User: The target is a nuclear transport factor 2 family protein from Vulcaniibacterium thermophilum.

Target sequence: MEADAWSLEQALWTGGVETYERTLAPRALTVVPAERGLLDRAATMDAIRSAPRWSRVEMLERRDMRPRADIIVLAYRAEATREDGDAYRAWCSSVYVRERDGWRLALHQQTPLPKP

Starting minibinder: GLTDKEVEEVVKEVDKEYKKTGSRTIKVPVKEVLSAVEFFFISKLLKKKVLKGKEFKLSQKKGKLVVKIIPN

The predicted pose of the binder on its target:
Amino acid sequence: MEADAWSLEQALWTGGVETYERTLAPRALTVVPAERGLLDRAATMDAIRSAPRWSRVEMLERRDMRPRADIIVLAYRAEATREDGDAYRAWCSSVYVRERDGWRLALHQQTPLPKP
Amino acid sequence: GLTDKEVEEVVKEVDKEYKKTGSRTIKVPVKEVLSAVEFFFISKLLKKKVLKGKEFKLSQKKGKLVVKIIPN
């Protein structure tokens, strides 16, 4: 059974290099809230290799739409935590494109929220 | 997120603490919750400037960046 885009999205928050390798589209882009925050696929993979992953994520206020049959857009509010850490909160969007062996992430963007 | 200057300052604090203690576990204050890209840039500068030739892992706990040097 093919994994849906929401399941793939959740797995990317907690997953490591293997998860990213099988989920990222060949020309995937990642946009994150950092001074040098536009990452191509290789830079995204490098970042994942270097970082501890989130131990938990909640995806709230979810919306999705399919502008075409082979494209799905996700929007949601993420609340992600690491062990002993404060929550990271961000509005997120992702675009998945349909490829022959499943959905692949083409674009992911995070807009951080201030701490409550 | 951290600016490039703030990333450089974190790396300088790791260098200072490492030189002071000689410990294979280095902890420095970082209040911002770090994203993967910030870990990447910190790691890259540490490899280049402070921990050349060493393997290490980064984590963040209780408002601190934790650097664990892996013995060979």

Advisor: All structures and binding effects discussed here are computed predictions, not measurements.

User: In the first trial, is the binder predicted to be weaker or stronger with Val33Thr/Glu38Asp/Phe40Tyr?

Advisor: Neither, so the starting sequence remains the working design. In a binder loop, Thr33 keeps valine's contact with target Trp54 and adds a hydrogen bond to the target's Ala87 backbone. In the binder's second helix, Asp38 loses a faint contact with target Pro33, while Tyr40 retains target Asp46 and Ala47 but loses Ser50. Small gains and losses may cancel.

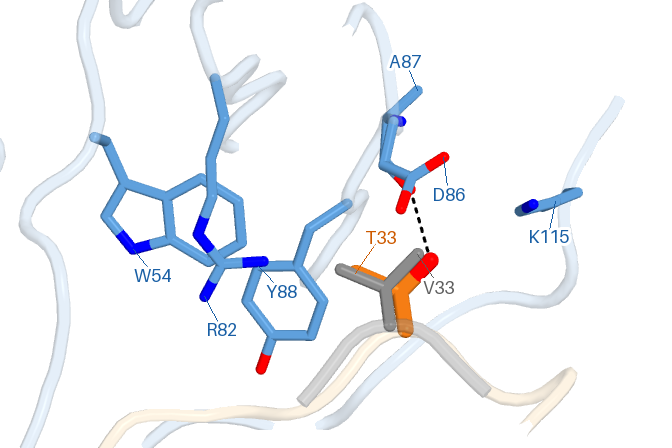
Val33Thr near target Trp54 and Ala87, with the old side chain gray, the new one orange and target residues blue. Only one of the repeated predictions is pictured each time, with dashes for its possible hydrogen bonds; the description keeps to bonds found in a majority of the models.

User: Is Gly1Ala/Leu2Phe/Phe41Ala predicted to strengthen or weaken binding?

Advisor: Neither; it stays about the same, and the working design stands. The binder's first two residues still only graze the target's Pro33 to Glu35 loop. Ala41, in the second helix, gives up phenylalanine's contact with target Arg36. New contacts elsewhere, including a hydrogen bond from binder Gln60 to target Arg82, may compensate.

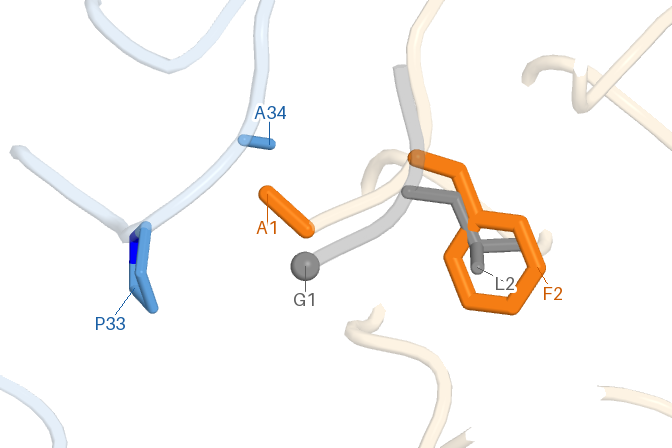
Gly1Ala and Leu2Phe beside target Pro33 and Ala34.

User: Which label fits the prediction for Leu34Ala/Phe41His: beneficial, detrimental or neutral?

Advisor: Neutral, and neither is kept. Binder loop residue 34 hydrogen-bonds to target Arg82 through its backbone, which alanine does as well. Binder His41 lies against target Arg36 as phenylalanine does, and adds a hydrogen bond without evident benefit.

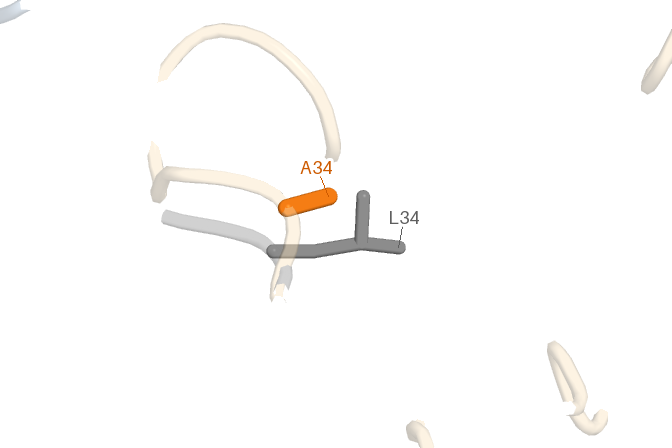
Leu34Ala, with no target residue near enough to be drawn.

User: Is predicted binding worse or better with Asp4Gly/Phe40Val?

Advisor: Worse, so both are dropped. The variant cannot be placed reliably on the target, leaving its contacts unknown. In the working design, Asp4 in the first helix forms a salt bridge with target Arg36, and Phe40 covers target Asp46, Ala47 and Ser50. Glycine removes the charge and valine has less reach; either could matter.

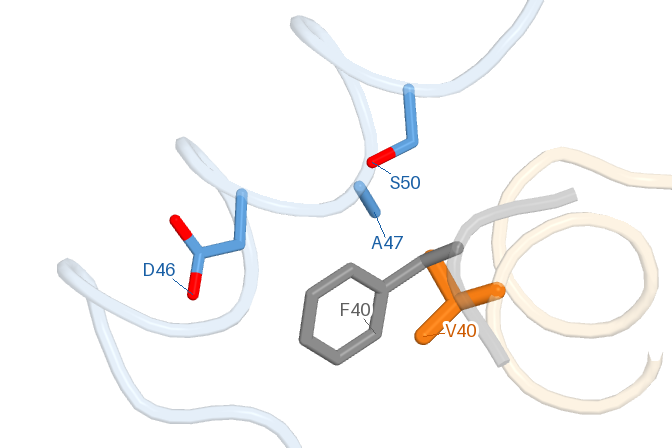
Phe40Val with target Asp46, Ala47 and Ser50.

User: What consequence is Glu8Lys/Phe40Trp expected to have?

Advisor: Predicted binding becomes stronger, and this is the new working design. Binder residue 8, in the first helix, has no lasting target contact with either charge. Trp40 keeps only Asp46 of phenylalanine's target partners. Elsewhere, binder Val37 trades target Val32 for Arg36, binder Glu38 meets target Ala34, and binder Lys61 meets target Asp84. The contacts do not reveal which substitution helps.

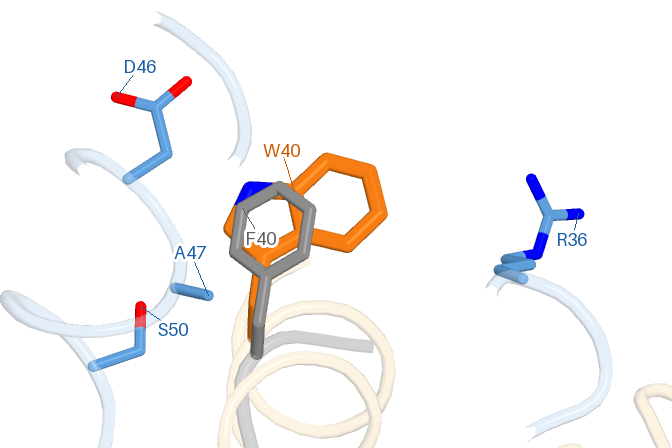
Phe40Trp with target Arg36, Asp46, Ala47 and Ser50.

User: Is the binder improved by Val33Glu/Phe39Ile?

Advisor: It appears not; predicted binding is far worse, with no trustworthy bound arrangement, and both are discarded. In the working design, Val33 rests against target Trp54 and Tyr88, and Phe39, in the second helix, against target Ala51, Pro52 and Arg82. Glutamate would bring negative charge near target Asp86, while isoleucine lacks a flat ring to lay against proline and arginine. Either is a plausible cause.

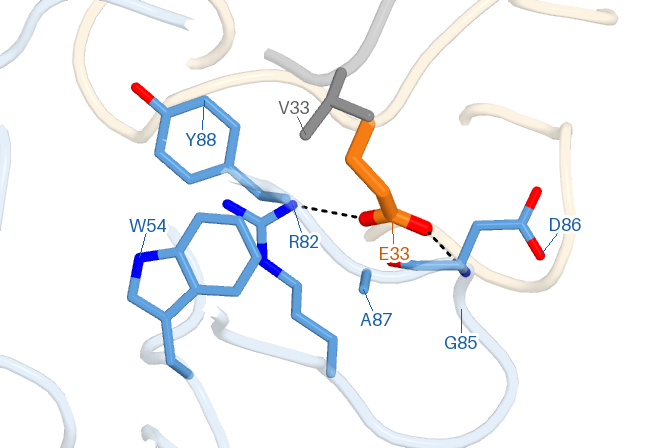
Val33Glu near target Trp54, Asp86 and Tyr88.

User: Weaker or stronger in the prediction: the binder with Leu34Ala/Phe41Asp/Gln60Leu?

Advisor: Weaker, so the working design is unchanged. Binder Ala34 again keeps its backbone bond to target Arg82. Binder Asp41 loses target Arg36 despite their opposite charges. Leu60, on the binder's second strand, is as marginal a contact as glutamine, skimming target Arg82, Asp84 and Asp86. Binder Val33 also loses target Trp54. Since Leu34Ala was tolerated earlier, the other two are likelier causes.

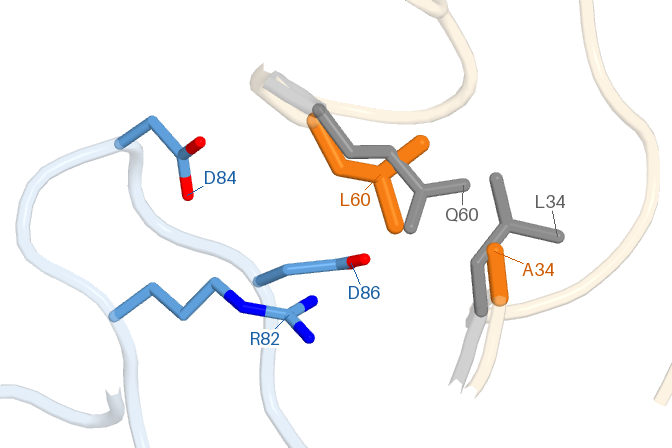
Gln60Leu and Leu34Ala, with target Arg82, Asp84 and Asp86.

User: Is Gly1Leu/Glu38Gln predicted to strengthen or weaken binding?

Advisor: Neither, and they are not carried forward. Where glycine only brushes target Pro33, binder Leu1 reaches target Tyr88 and Pro112. However, binder Gln38 loses target Ala34, and binder Asp4 loses its salt bridge with target Arg36. The new hydrophobic contact may offset these losses.

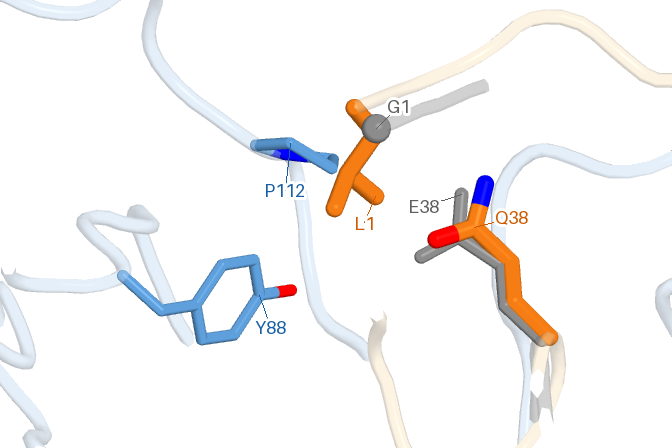
Gly1Leu and Glu38Gln with target Tyr88 and Pro112, the old binder overlaid on the new pose.

User: Is Ser35Leu/Trp40Tyr/Glu55Asp predicted to be beneficial, detrimental or neutral?

Advisor: Beneficial, by a large margin, and all three enter the working design. In the loop before the binder's second helix, Ser35 hardly reaches the target, whereas Leu35 settles against target Pro33 and Tyr88, whose rings suit a nonpolar neighbor. Binder Tyr40 extends tryptophan's contact with target Asp46 to Ala47 and Ser50. Binder loop residue 55 makes no stable contact in either form. Better packing at 35 and 40 is a reasonable explanation, though neither is tested alone.

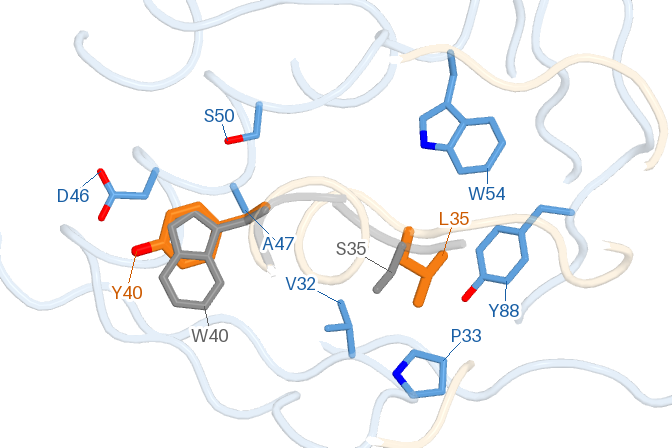
Ser35Leu and Trp40Tyr with target Pro33, Tyr88, Asp46, Ala47 and Ser50.

User: Is modelled binding worse or better with Leu2Glu/Phe41Leu?

Advisor: Much worse, so neither is adopted. Binder Glu2 loses leucine's light contact with target Glu35, and the like charges may repel. Binder Leu41 only grazes target Arg36, and binder Asp4 loses both its salt bridge to that arginine and its backbone bond to target Glu35. Similar losses were tolerated in earlier trials, so the size of the drop is not fully explained.

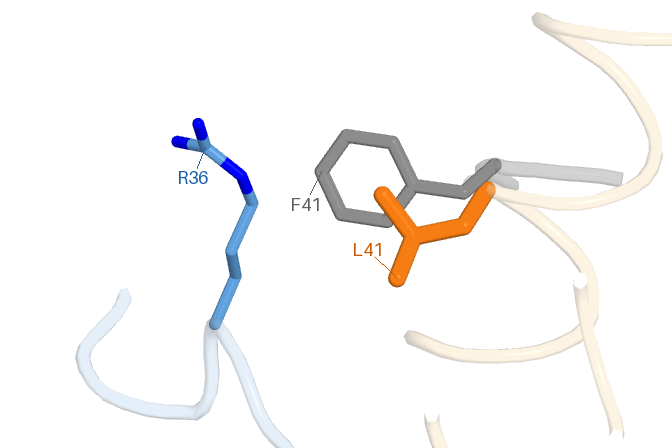
Phe41Leu beside target Arg36.

User: What does Val33Asn/Leu58Phe do to predicted binding?

Advisor: It becomes stronger, and the working design takes both. Valine touches target Trp54 and Asp86; binder Asn33 lies against target Trp54 and Tyr88 and hydrogen-bonds to the Asp86 backbone. A small neutral amide seems to suit this mix of rings and exposed backbone. On the binder's second strand, Phe58 turns leucine's glancing contact with target Pro52 into firm packing. Binder Gln60 also gains a hydrogen bond to target Arg82. Either substitution could contribute.

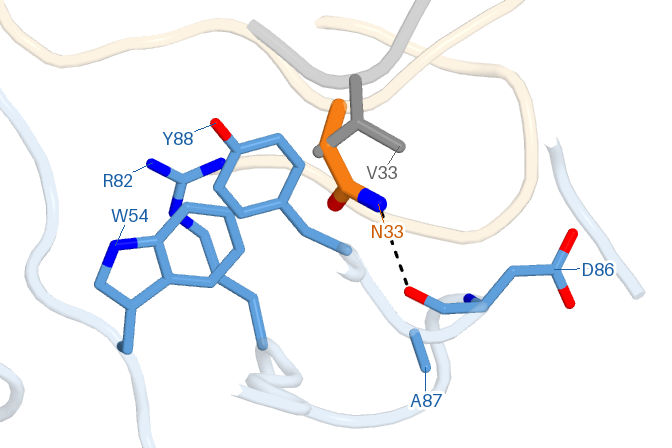
Val33Asn among target Trp54, Asp86 and Tyr88.

User: Is the binder improved by Phe41Gly/Phe58Leu?

Advisor: It appears not; predicted binding worsens, and both phenylalanines stay. Binder Gly41 has no side chain to meet target Arg36 and may loosen its helix. Binder Leu58 only skims target Ser50 and Pro52, and binder Gln60 loses its bond to target Arg82. This fits a useful ring at 58, but the glycine could also be responsible.

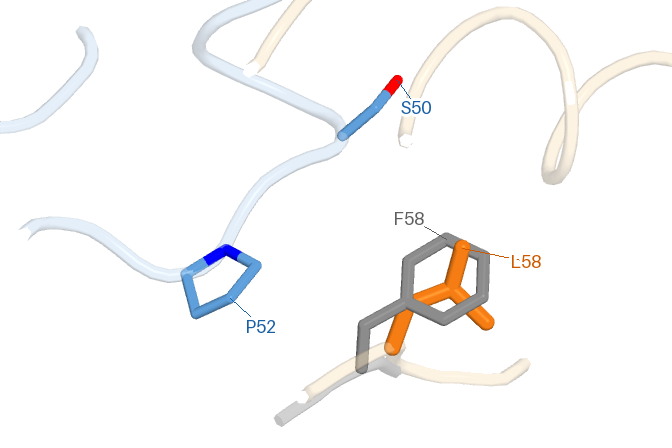
Phe58Leu beside target Ser50 and Pro52.

User: Is the binder expected to be weaker or stronger with Lys31Arg/Phe41Met?

Advisor: Neither, so the working design holds. Binder loop residue 31 loses only a faint contact with target Lys115. Binder Met41 lies along target Arg36 much as phenylalanine does, suggesting that this contact does not need a ring.

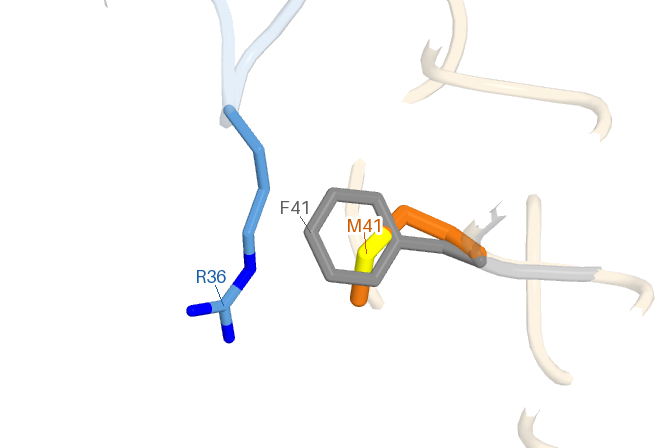
Phe41Met beside target Arg36.

User: Is Lys31Ser/Asn33Tyr/Glu38Tyr predicted to strengthen or weaken binding?

Advisor: It is predicted to weaken it greatly, and none is kept. Binder Ser31 loses the faint contact with target Lys115, and binder Tyr38 loses target Ala34. Binder Tyr33 keeps target Trp54 and Tyr88, spreads onto Thr81, Arg82 and Ala87, and hydrogen-bonds to the backbone of Arg82 instead of Asp86. Meanwhile, binder Phe39 loses target Arg82. The bulky tyrosine may disturb its neighbors, so broader contact at one position need not mean a better fit.

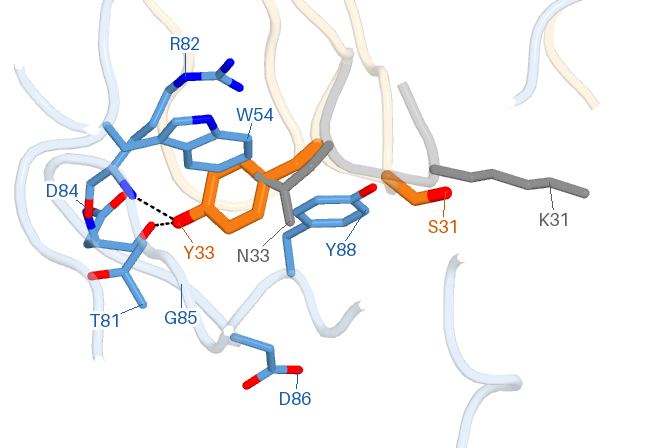
Asn33Tyr and Lys31Ser, with target Trp54, Thr81, Arg82, Asp86 and Tyr88.

User: Which predicted label suits Tyr18Ala/Phe41Gly/Phe58Leu: beneficial, detrimental or neutral?

Advisor: Detrimental, and the working design stays. Binder residue 18, in the first helix, has no stable target contact either way. Again, binder Gly41 loses target Arg36 and binder Leu58 loosens against target Pro52. That pair was unfavorable without Tyr18Ala, so it probably accounts for the result.

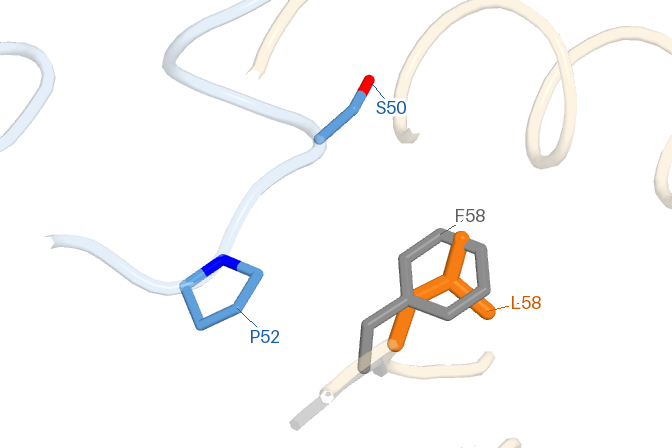
Phe58Leu with target Ser50 and Pro52.

User: Is computed binding worse or better with Gly1Ile/Ala36Leu/Tyr40Glu?

Advisor: Worse, so all are set aside. Binder Ile1 meets target Pro33, Ala34 and Pro112 but lacks glycine's backbone bond to Pro33. In the second helix, Leu36 reaches beyond target Ala47 to Tyr20 and Ile48. Binder Glu40 leaves target Asp46, perhaps repelled, for Leu39, Ala43 and Ala47. Binder Leu35 also loses target Pro33. Crowding at 36 or charge at 40 could outweigh the added contacts.

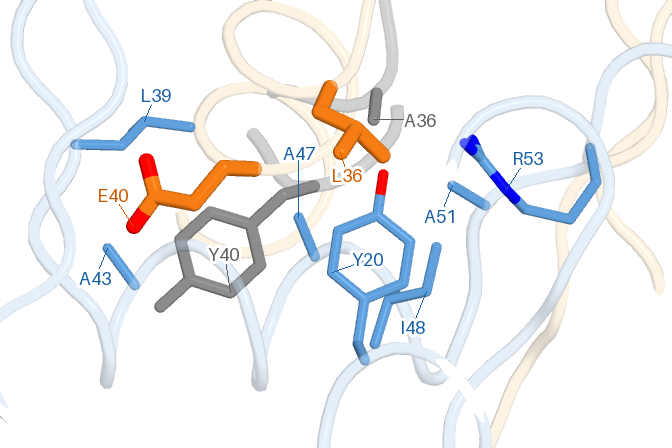
Ala36Leu and Tyr40Glu with target Tyr20, Leu39, Ala43, Ala47 and Ile48.

User: What consequence is predicted for Asp4Met/Val37Leu/Phe41Tyr?

Advisor: Binding is expected to weaken, and the working design is retained. Binder Met4 keeps the backbone bond to target Glu35 but cannot form a salt bridge with target Arg36. Binder Leu37 meets target Leu39 just as valine does, while binder Tyr41 only brushes target Glu35 and Arg36. A looser hold around that arginine is a possible cause.

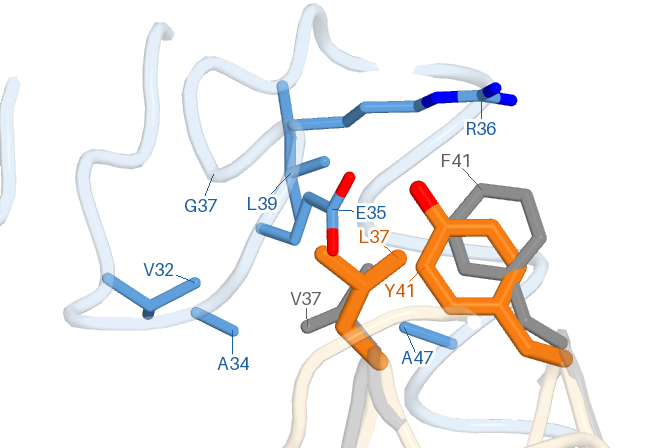
Val37Leu and Phe41Tyr with target Glu35, Arg36 and Leu39.

User: Which design is best overall, and what does this target want from a binder?

Advisor: The best carries Glu8Lys/Val33Asn/Ser35Leu/Phe40Tyr/Glu55Asp/Leu58Phe. It is predicted to bind far better than the start, with a confidently modelled interface.

Final sequence: GLTDKEVKEVVKEVDKEYKKTGSRTIKVPVKENLLAVEFYFISKLLKKKVLKGKDFKFSQKKGKLVVKIIPN

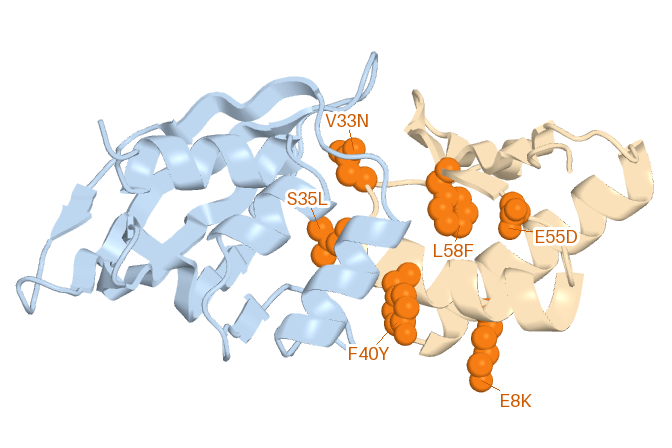
The final complex, with the target pale blue, the binder pale orange and side chains that differ from the start as orange spheres.

Because substitutions come in groups, each preference is an inference. The predictions favor a binder whose loop and second helix carry most of the interface: a small neutral residue such as Asn33 by target Trp54 and Asp86, hydrophobic Leu35 against target Pro33 and Tyr88, and compact Ala36 and Val37 facing target Ala47 and Leu39. They favor aromatic rings at binder positions 39 and 58 around target Pro52, and at 40 over target Asp46.

Target Arg36 is well served by binder Asp4 together with phenylalanine, histidine or methionine at 41, although neither contact is indispensable. Binder residue 34 holds target Arg82 through its backbone, so its side chain seems to matter little.

The predictions argue against glutamate at binder positions 2, 33 or 40, all near acidic target residues, and against extra bulk at 33 or 36. They also disfavor variants that remove the charge at 4, replace the rings at 39, 40 or 58 with aliphatic side chains, or put glycine, aspartate, leucine or tyrosine at 41.